Engineer: The target is a DUF2750 domain-containing protein from Wohlfahrtiimonas: MDQLQILQPFSDWVSDVLVDIPDETVAYVFNIYEENDAYLVDITGTSTFDASCEDWTDDINWDSGNEMFIIPKENFEGDWEEIHDAIAEALEALMDAEGELADALCDSDAVAVGFIDGELEIIWQEE

The starting antibody Fv, with VH and VL each numbered sequentially, is: VH: QVKLVQSGAEVKKPGASVKVSCKASGYISDYDFMAWVRQAPGQGLEWIGEISLYNGETNYAQKFQGRATMTADTSTSTVYMELSSLRSEDTAVYYCARDWGSGRPMDVWGQGTTVTVSS VL: DIQMTQSPSSLSASVGDRVTITCQASQDVRTYLNWYQQKPGKAPKLLIYYASFLQSGVPSRFSGSGSGTDYTFTISSLQPEDIATYYCQQGRSGLVTFGGGTKVEIK

Analyst: Every structure and change in binding described here is a computed prediction, not a measurement.

Engineer: What happens with VL Q55L, which replaces a glutamine hydrogen-bonded to target Asn75?

Analyst: The candidate ranks about the same, so the starting design stays. Leu55 only grazes Asn75, but the backbone of VL Leu54 gains a hydrogen bond to it, which may offset the loss.

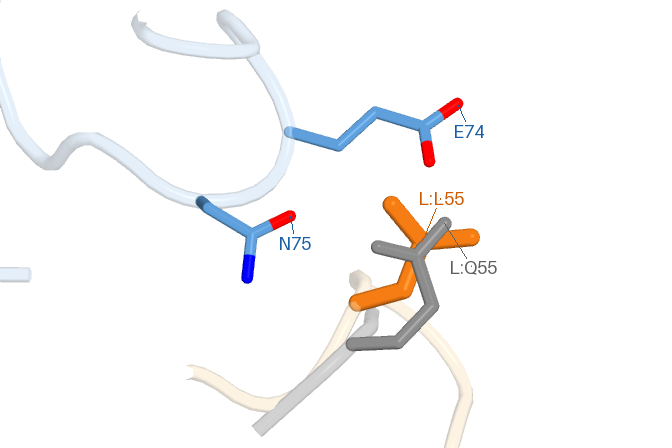
VL Q55L, with the old side chain in gray, the new one in orange, and target Glu74 and Asn75 in blue. Here and below, any dashes link polar atoms that lie close in one sampled model; the text goes by what most predictions agree on, which may be fewer bonds.

Engineer: What about VH R104K/VL T31E? Arg104 forms a salt bridge with target Glu67, and Thr31 hydrogen-bonds to target Asp12 through both backbone and side chain.

Analyst: The modelled interaction gets far weaker. The complex cannot be placed reliably, so the new contacts are unknown. A glutamate beside Asp12 could be repelled, and lysine may not reproduce arginine's geometry, but neither swap can be singled out.

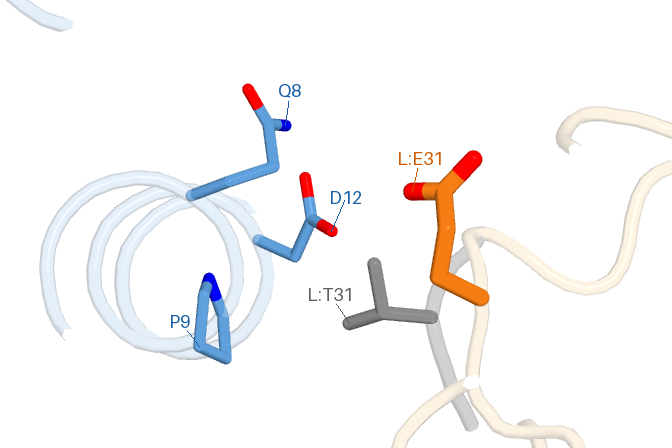
VL T31E with target Gln8, Pro9 and Asp12.

Engineer: And VH R104D/VL L54F? This reverses the charge facing target Glu67 and replaces a leucine that only brushes target Asn75.

Analyst: It ranks worse. Neither new residue keeps a consistent contact, and VL Arg30 loses its salt bridge to target Asp12. Removing the positive partner of Glu67 is a likely cost, though the VL swap may contribute.

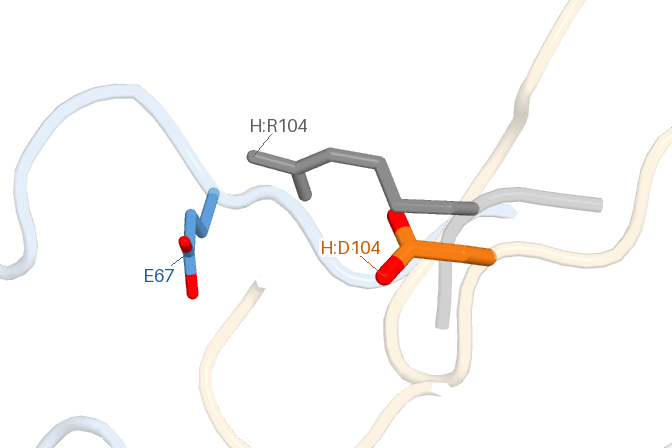
VH R104D with target Glu67.

Engineer: In CDR-L2, VL Phe53 rests against target Met1, Gln5 and Pro9. What does F53H do?

Analyst: The modelled interaction is essentially unchanged, and the swap is not kept. Histidine touches the same residues and adds a hydrogen bond to the Gln5 backbone. Another flat ring seems acceptable here, with no evident reward for its polarity.

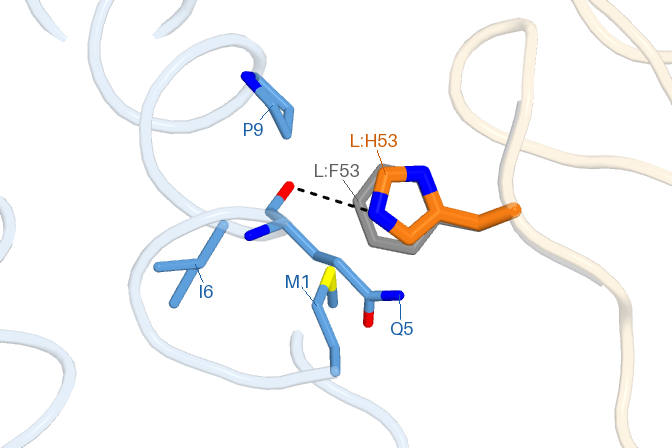
VL F53H with target Met1, Gln5, Ile6 and Pro9.

Engineer: Nearby, VL Tyr50 also lies against target Pro9. How does Y50G fare?

Analyst: It is expected to hurt. Glycine has no side chain to cover Pro9 and may also loosen the loop. New VH contacts with target Asn66 apparently do not compensate, and the salt bridge from VL Arg30 to target Asp12 is lost.

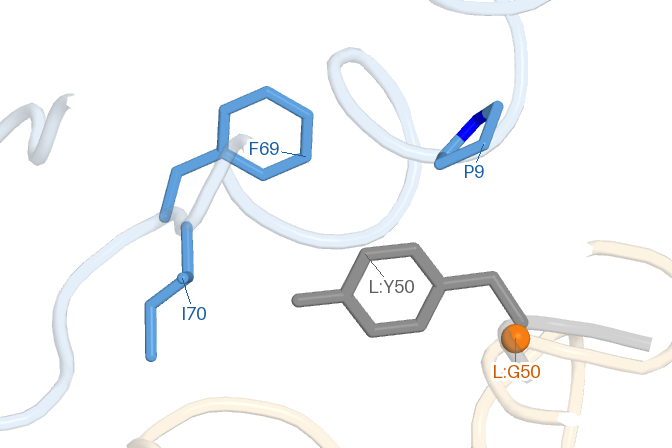
VL Y50G with target Pro9, Phe69 and Ile70.

Engineer: What about VL R30K/F53W? Arg30 in CDR-L1 forms salt bridges with target Asp12 and Asp16, while Phe53 covers target Met1, Gln5 and Pro9.

Analyst: This candidate ranks better and becomes the best design so far. Lys30 keeps the Asp16 bridge, leans on Asp12 and hydrogen-bonds to target Ser15. Trp53 extends the ring's reach to target Ile6, and VH Ser102 gains a backbone hydrogen bond to target Met68. Broader packing with the positive charge preserved may explain the gain, but the credit belongs to the pair.

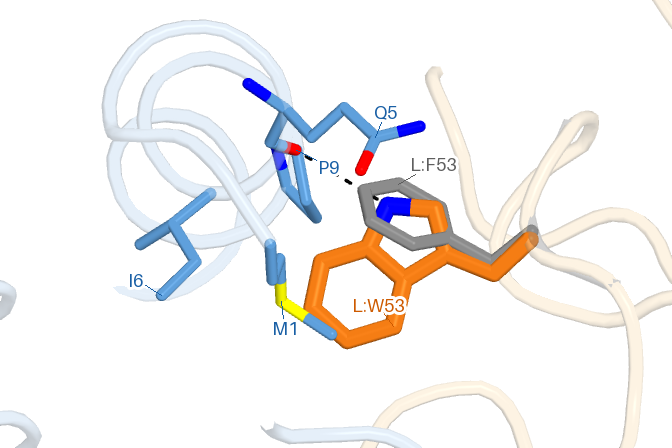
VL F53W with target Met1, Gln5, Ile6 and Pro9.

Engineer: On that design, what does VH S102K do? This CDR-H3 serine pairs backbone to backbone with target Met68.

Analyst: The modelled interaction gets weaker. Lysine reaches target Trp13, but the backbone bond disappears, as does the contact between VL Tyr50 and target Phe69. A small residue probably lets the loop sit closer.

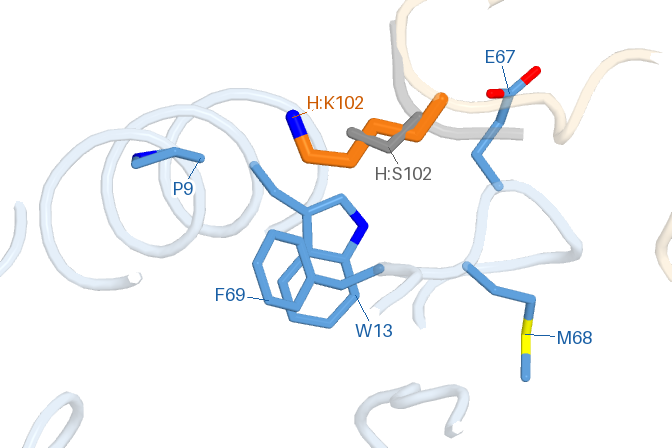
VH S102K with target Trp13, Glu67, Met68 and Phe69.

Engineer: How about VH Y31D/W100V? Tyr31 sits against target Leu40 and Met68, and Trp100 against target Ile70 and Pro72.

Analyst: It ranks far worse. Asp31 keeps Met68 but loses Leu40 and brings a negative charge close to target Glu35. Val100 reaches only Ile70. Repulsion and reduced hydrophobic coverage are both plausible causes.

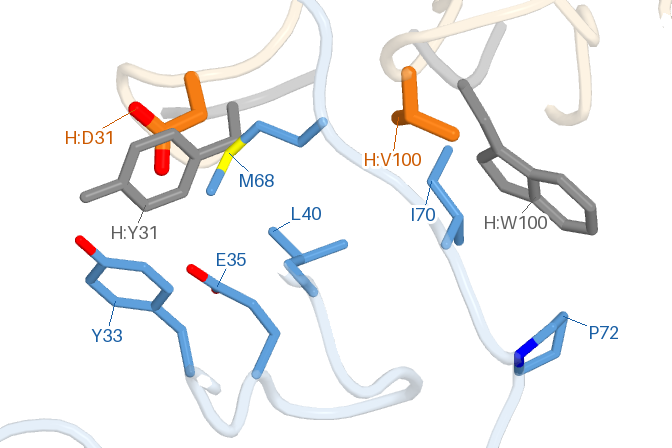
VH Y31D/W100V with target Glu35, Leu40, Met68, Ile70 and Pro72.

Engineer: And VH S29A/VL Y32K? Ser29 only skims target Glu35 and Leu40. Tyr32 lies against target Asp12 and Asp16, hydrogen-bonding to Asp16 and the backbone of Asp12 and Trp13.

Analyst: The pair is expected to hurt badly. No dependable structure emerges, so any reason is tentative. Lysine might seem suited to an acidic patch, but it probably cannot replace tyrosine's combination of ring packing and hydrogen bonds. The alanine's share is unknown.

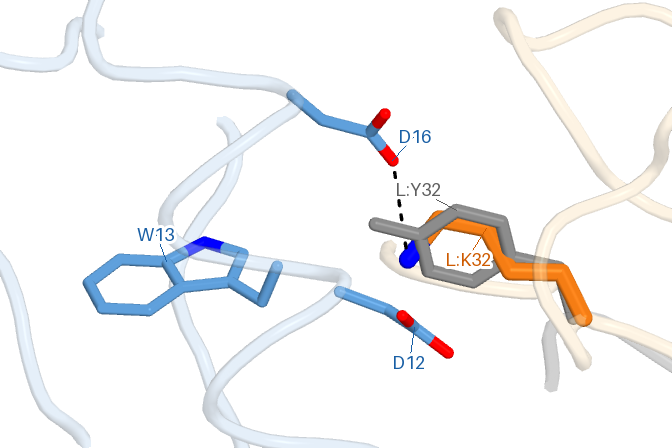
VL Y32K with target Asp12, Trp13 and Asp16.

Engineer: What comes of VH D32F/S52Y? Asp32 in CDR-H1 has no lasting contact, and Ser52 in CDR-H2 hydrogen-bonds to target Asn66.

Analyst: The modelled interaction gets stronger, and both swaps are carried forward. Phe32 settles against target Asp37 and Ile70, while Tyr52 lies on Asn66, which now hydrogen-bonds to VH Glu57. The backbone bond from VH Ser102 is lost. The rings probably fill unused space, and shedding a negative charge may suit this acidic surface.

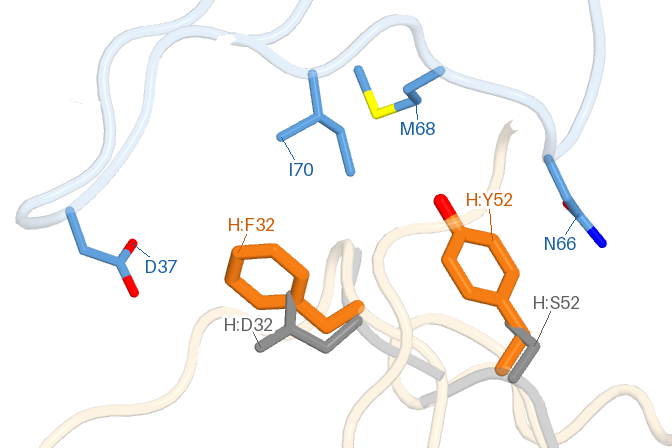
VH D32F/S52Y with target Asp37, Asn66, Met68 and Ile70.

Engineer: VH Asp30 makes no regular contact with the target. What does D30E do?

Analyst: It ranks better, making this the best design so far. Glu30 makes no regular contact either, and some contacts elsewhere drop out, including the bond from VH Glu57 to target Asn66. The contacts do not explain this gain.

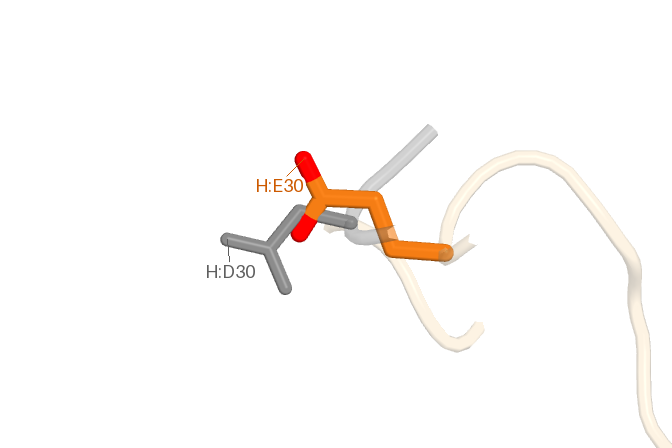
VH D30E, with no target residue near enough to draw.

Engineer: In the same loop, what about VH Y27N/I28F? Tyr27 hydrogen-bonds to target Glu35 and rests on Asn36 and Asp37, while Ile28 just brushes Asp37.

Analyst: This is expected to hurt. Asn27 keeps only Asn36, and Phe28 finds no stable partner. VH Ser29 and Phe32 also lose their hold on target Asp37, suggesting that the pair disturbs how CDR-H1 sits.

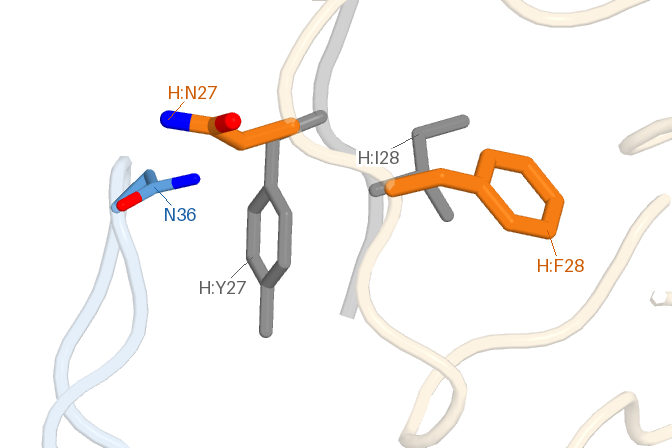
VH Y27N/I28F near target Asn36, with the old binder laid onto the new pose.

Engineer: What if VH Y52S restores the serine? Tyr52 currently lies against target Asn66 and hydrogen-bonds to its backbone.

Analyst: The candidate ranks worse. Serine makes no persistent contact, and VH Ser29 loses its hydrogen bond to target Glu35. This lone swap indicates that Tyr52 contributes in its own right, probably through its longer reach.

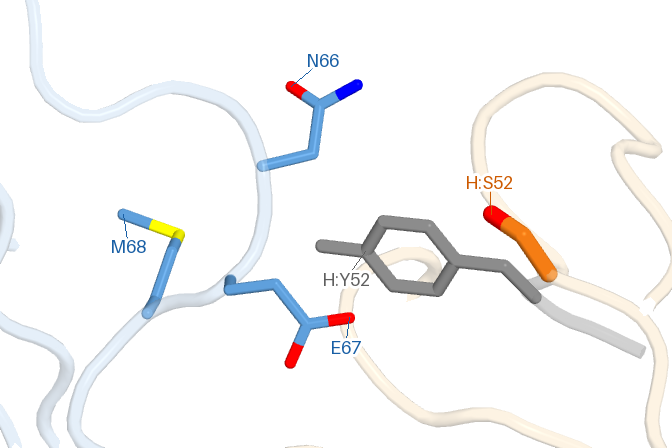
VH Y52S with target Asn66, Glu67 and Met68.

Engineer: How does VH W100L/VL L95T fare? Trp100 now spans target Ile70, Pro72 and Asn75, while Leu95 in CDR-L3 has no settled contact.

Analyst: The modelled interaction weakens. Leu100 retains only Ile70, Thr95 stays uninvolved, and CDR-H1 loses contacts with target Asp37 and Leu40. The missing tryptophan ring is the likelier cause, though an indirect effect of Thr95 is possible.

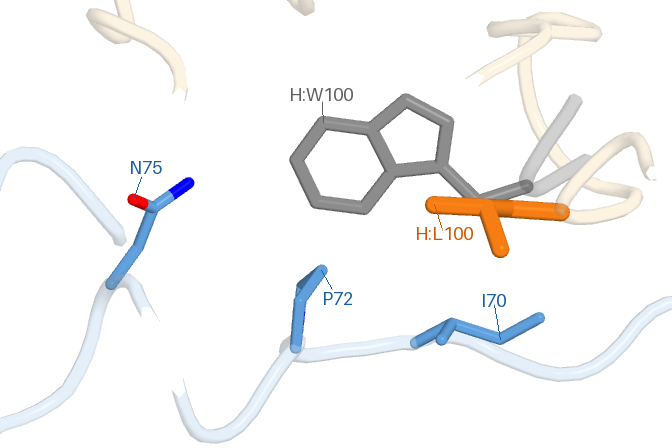
VH W100L with target Ile70, Pro72 and Asn75.

Engineer: And VL Y50I/S56R? Tyr50 touches target Pro9, and Ser56 touches target Glu74.

Analyst: That one ranks worse. Ile50 still meets Pro9, and Arg56 hydrogen-bonds to the Glu74 backbone without forming a salt bridge. VL Tyr49 loses its packing against target Asn75. As with the glycine swap, Pro9 may prefer an aromatic partner, but the arginine could also be responsible.

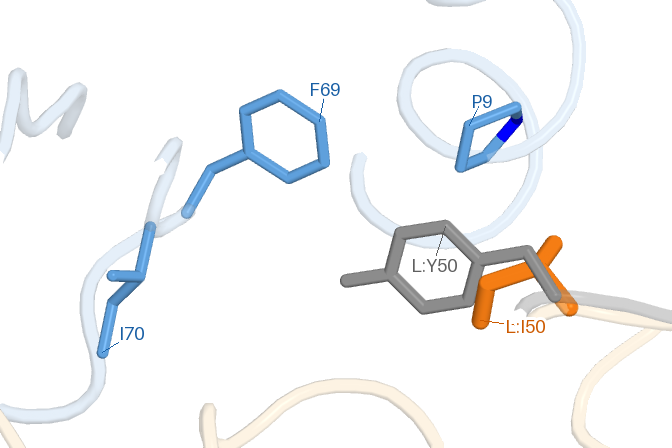
VL Y50I with target Pro9, Phe69 and Ile70.

Engineer: What does VH W100L do alone, replacing the ring over target Ile70, Pro72 and Asn75?

Analyst: It is expected to hurt even alone. Leucine again holds only Ile70, and VH Tyr52 loses its bond to the backbone of target Asn66. Hydrophobicity seems insufficient here without tryptophan's breadth, which also fits the valine candidate.

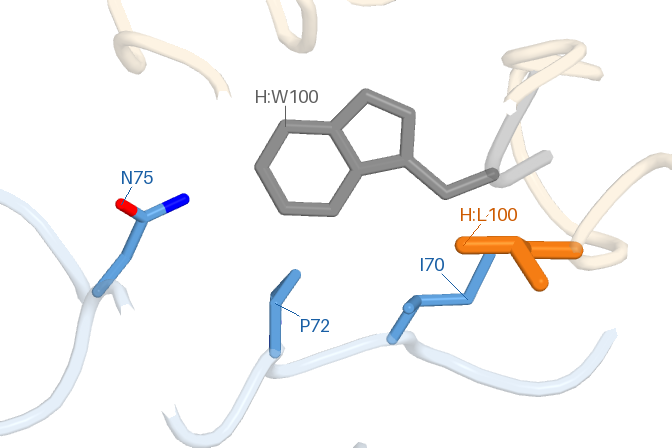
VH W100L alone, with target Ile70, Pro72 and Asn75.

Engineer: VL Tyr49, in the framework, rests against target Asn75. What happens with Y49R?

Analyst: The modelled interaction gets weaker. Arg49 shifts to target Pro72 and forms no salt bridge, while VH Tyr27, Ser29 and Phe32 all lose contact with target Asp37. The swap may alter how the whole Fv is seated.

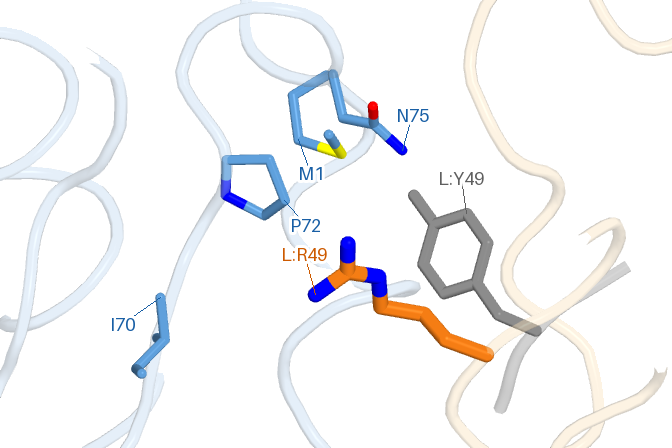
VL Y49R with target Met1, Ile70, Pro72 and Asn75.

Engineer: Which design is best overall?

Analyst: The one carrying VH D30E/D32F/S52Y and VL R30K/F53W. It ranks far better than the start, and its interface is predicted with confidence: VH: QVKLVQSGAEVKKPGASVKVSCKASGYISEYFFMAWVRQAPGQGLEWIGEIYLYNGETNYAQKFQGRATMTADTSTSTVYMELSSLRSEDTAVYYCARDWGSGRPMDVWGQGTTVTVSS VL: DIQMTQSPSSLSASVGDRVTITCQASQDVKTYLNWYQQKPGKAPKLLIYYASWLQSGVPSRFSGSGSGTDYTFTISSLQPEDIATYYCQQGRSGLVTFGGGTKVEIK

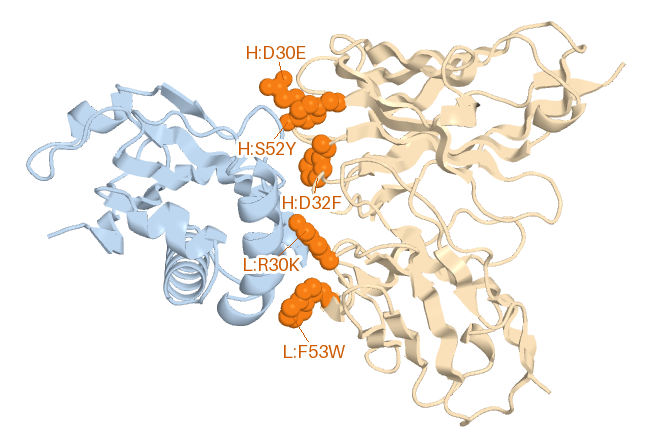
The final complex, with the target pale blue, the binder pale orange and the side chains that differ from the start as orange spheres.

Engineer: So what does this target want from a binder?

Analyst: The predictions favor broad aromatic coverage. In VH, Trp100 and Phe32 cover target Ile70 and Pro72, Tyr31 covers target Leu40 and Met68, and Tyr52 meets target Asn66. In VL, Tyr50 and Trp53 rest on the target's first helix, and Tyr49 on target Asn75. Single swaps support VH Trp100 and Tyr52 and VL Tyr49 and Tyr50 most directly.

They also favor well-placed partners for the target's acids. VH Arg98, VH Arg104 and VL Lys30 form salt bridges with target Asp37, Glu67 and Asp16, respectively. VH Tyr27 and Ser29 hydrogen-bond to target Glu35, and VL Thr31 and Tyr32 to the target helix around Asp12.

They argue against trading interface rings for smaller side chains and, on evidence from paired swaps, against placing acids beside target Asp12, Glu35 or Glu67. Nor do they favor simply adding positive charge: lysine at VH 102 and arginine at VL 49 find no salt bridge and rank worse.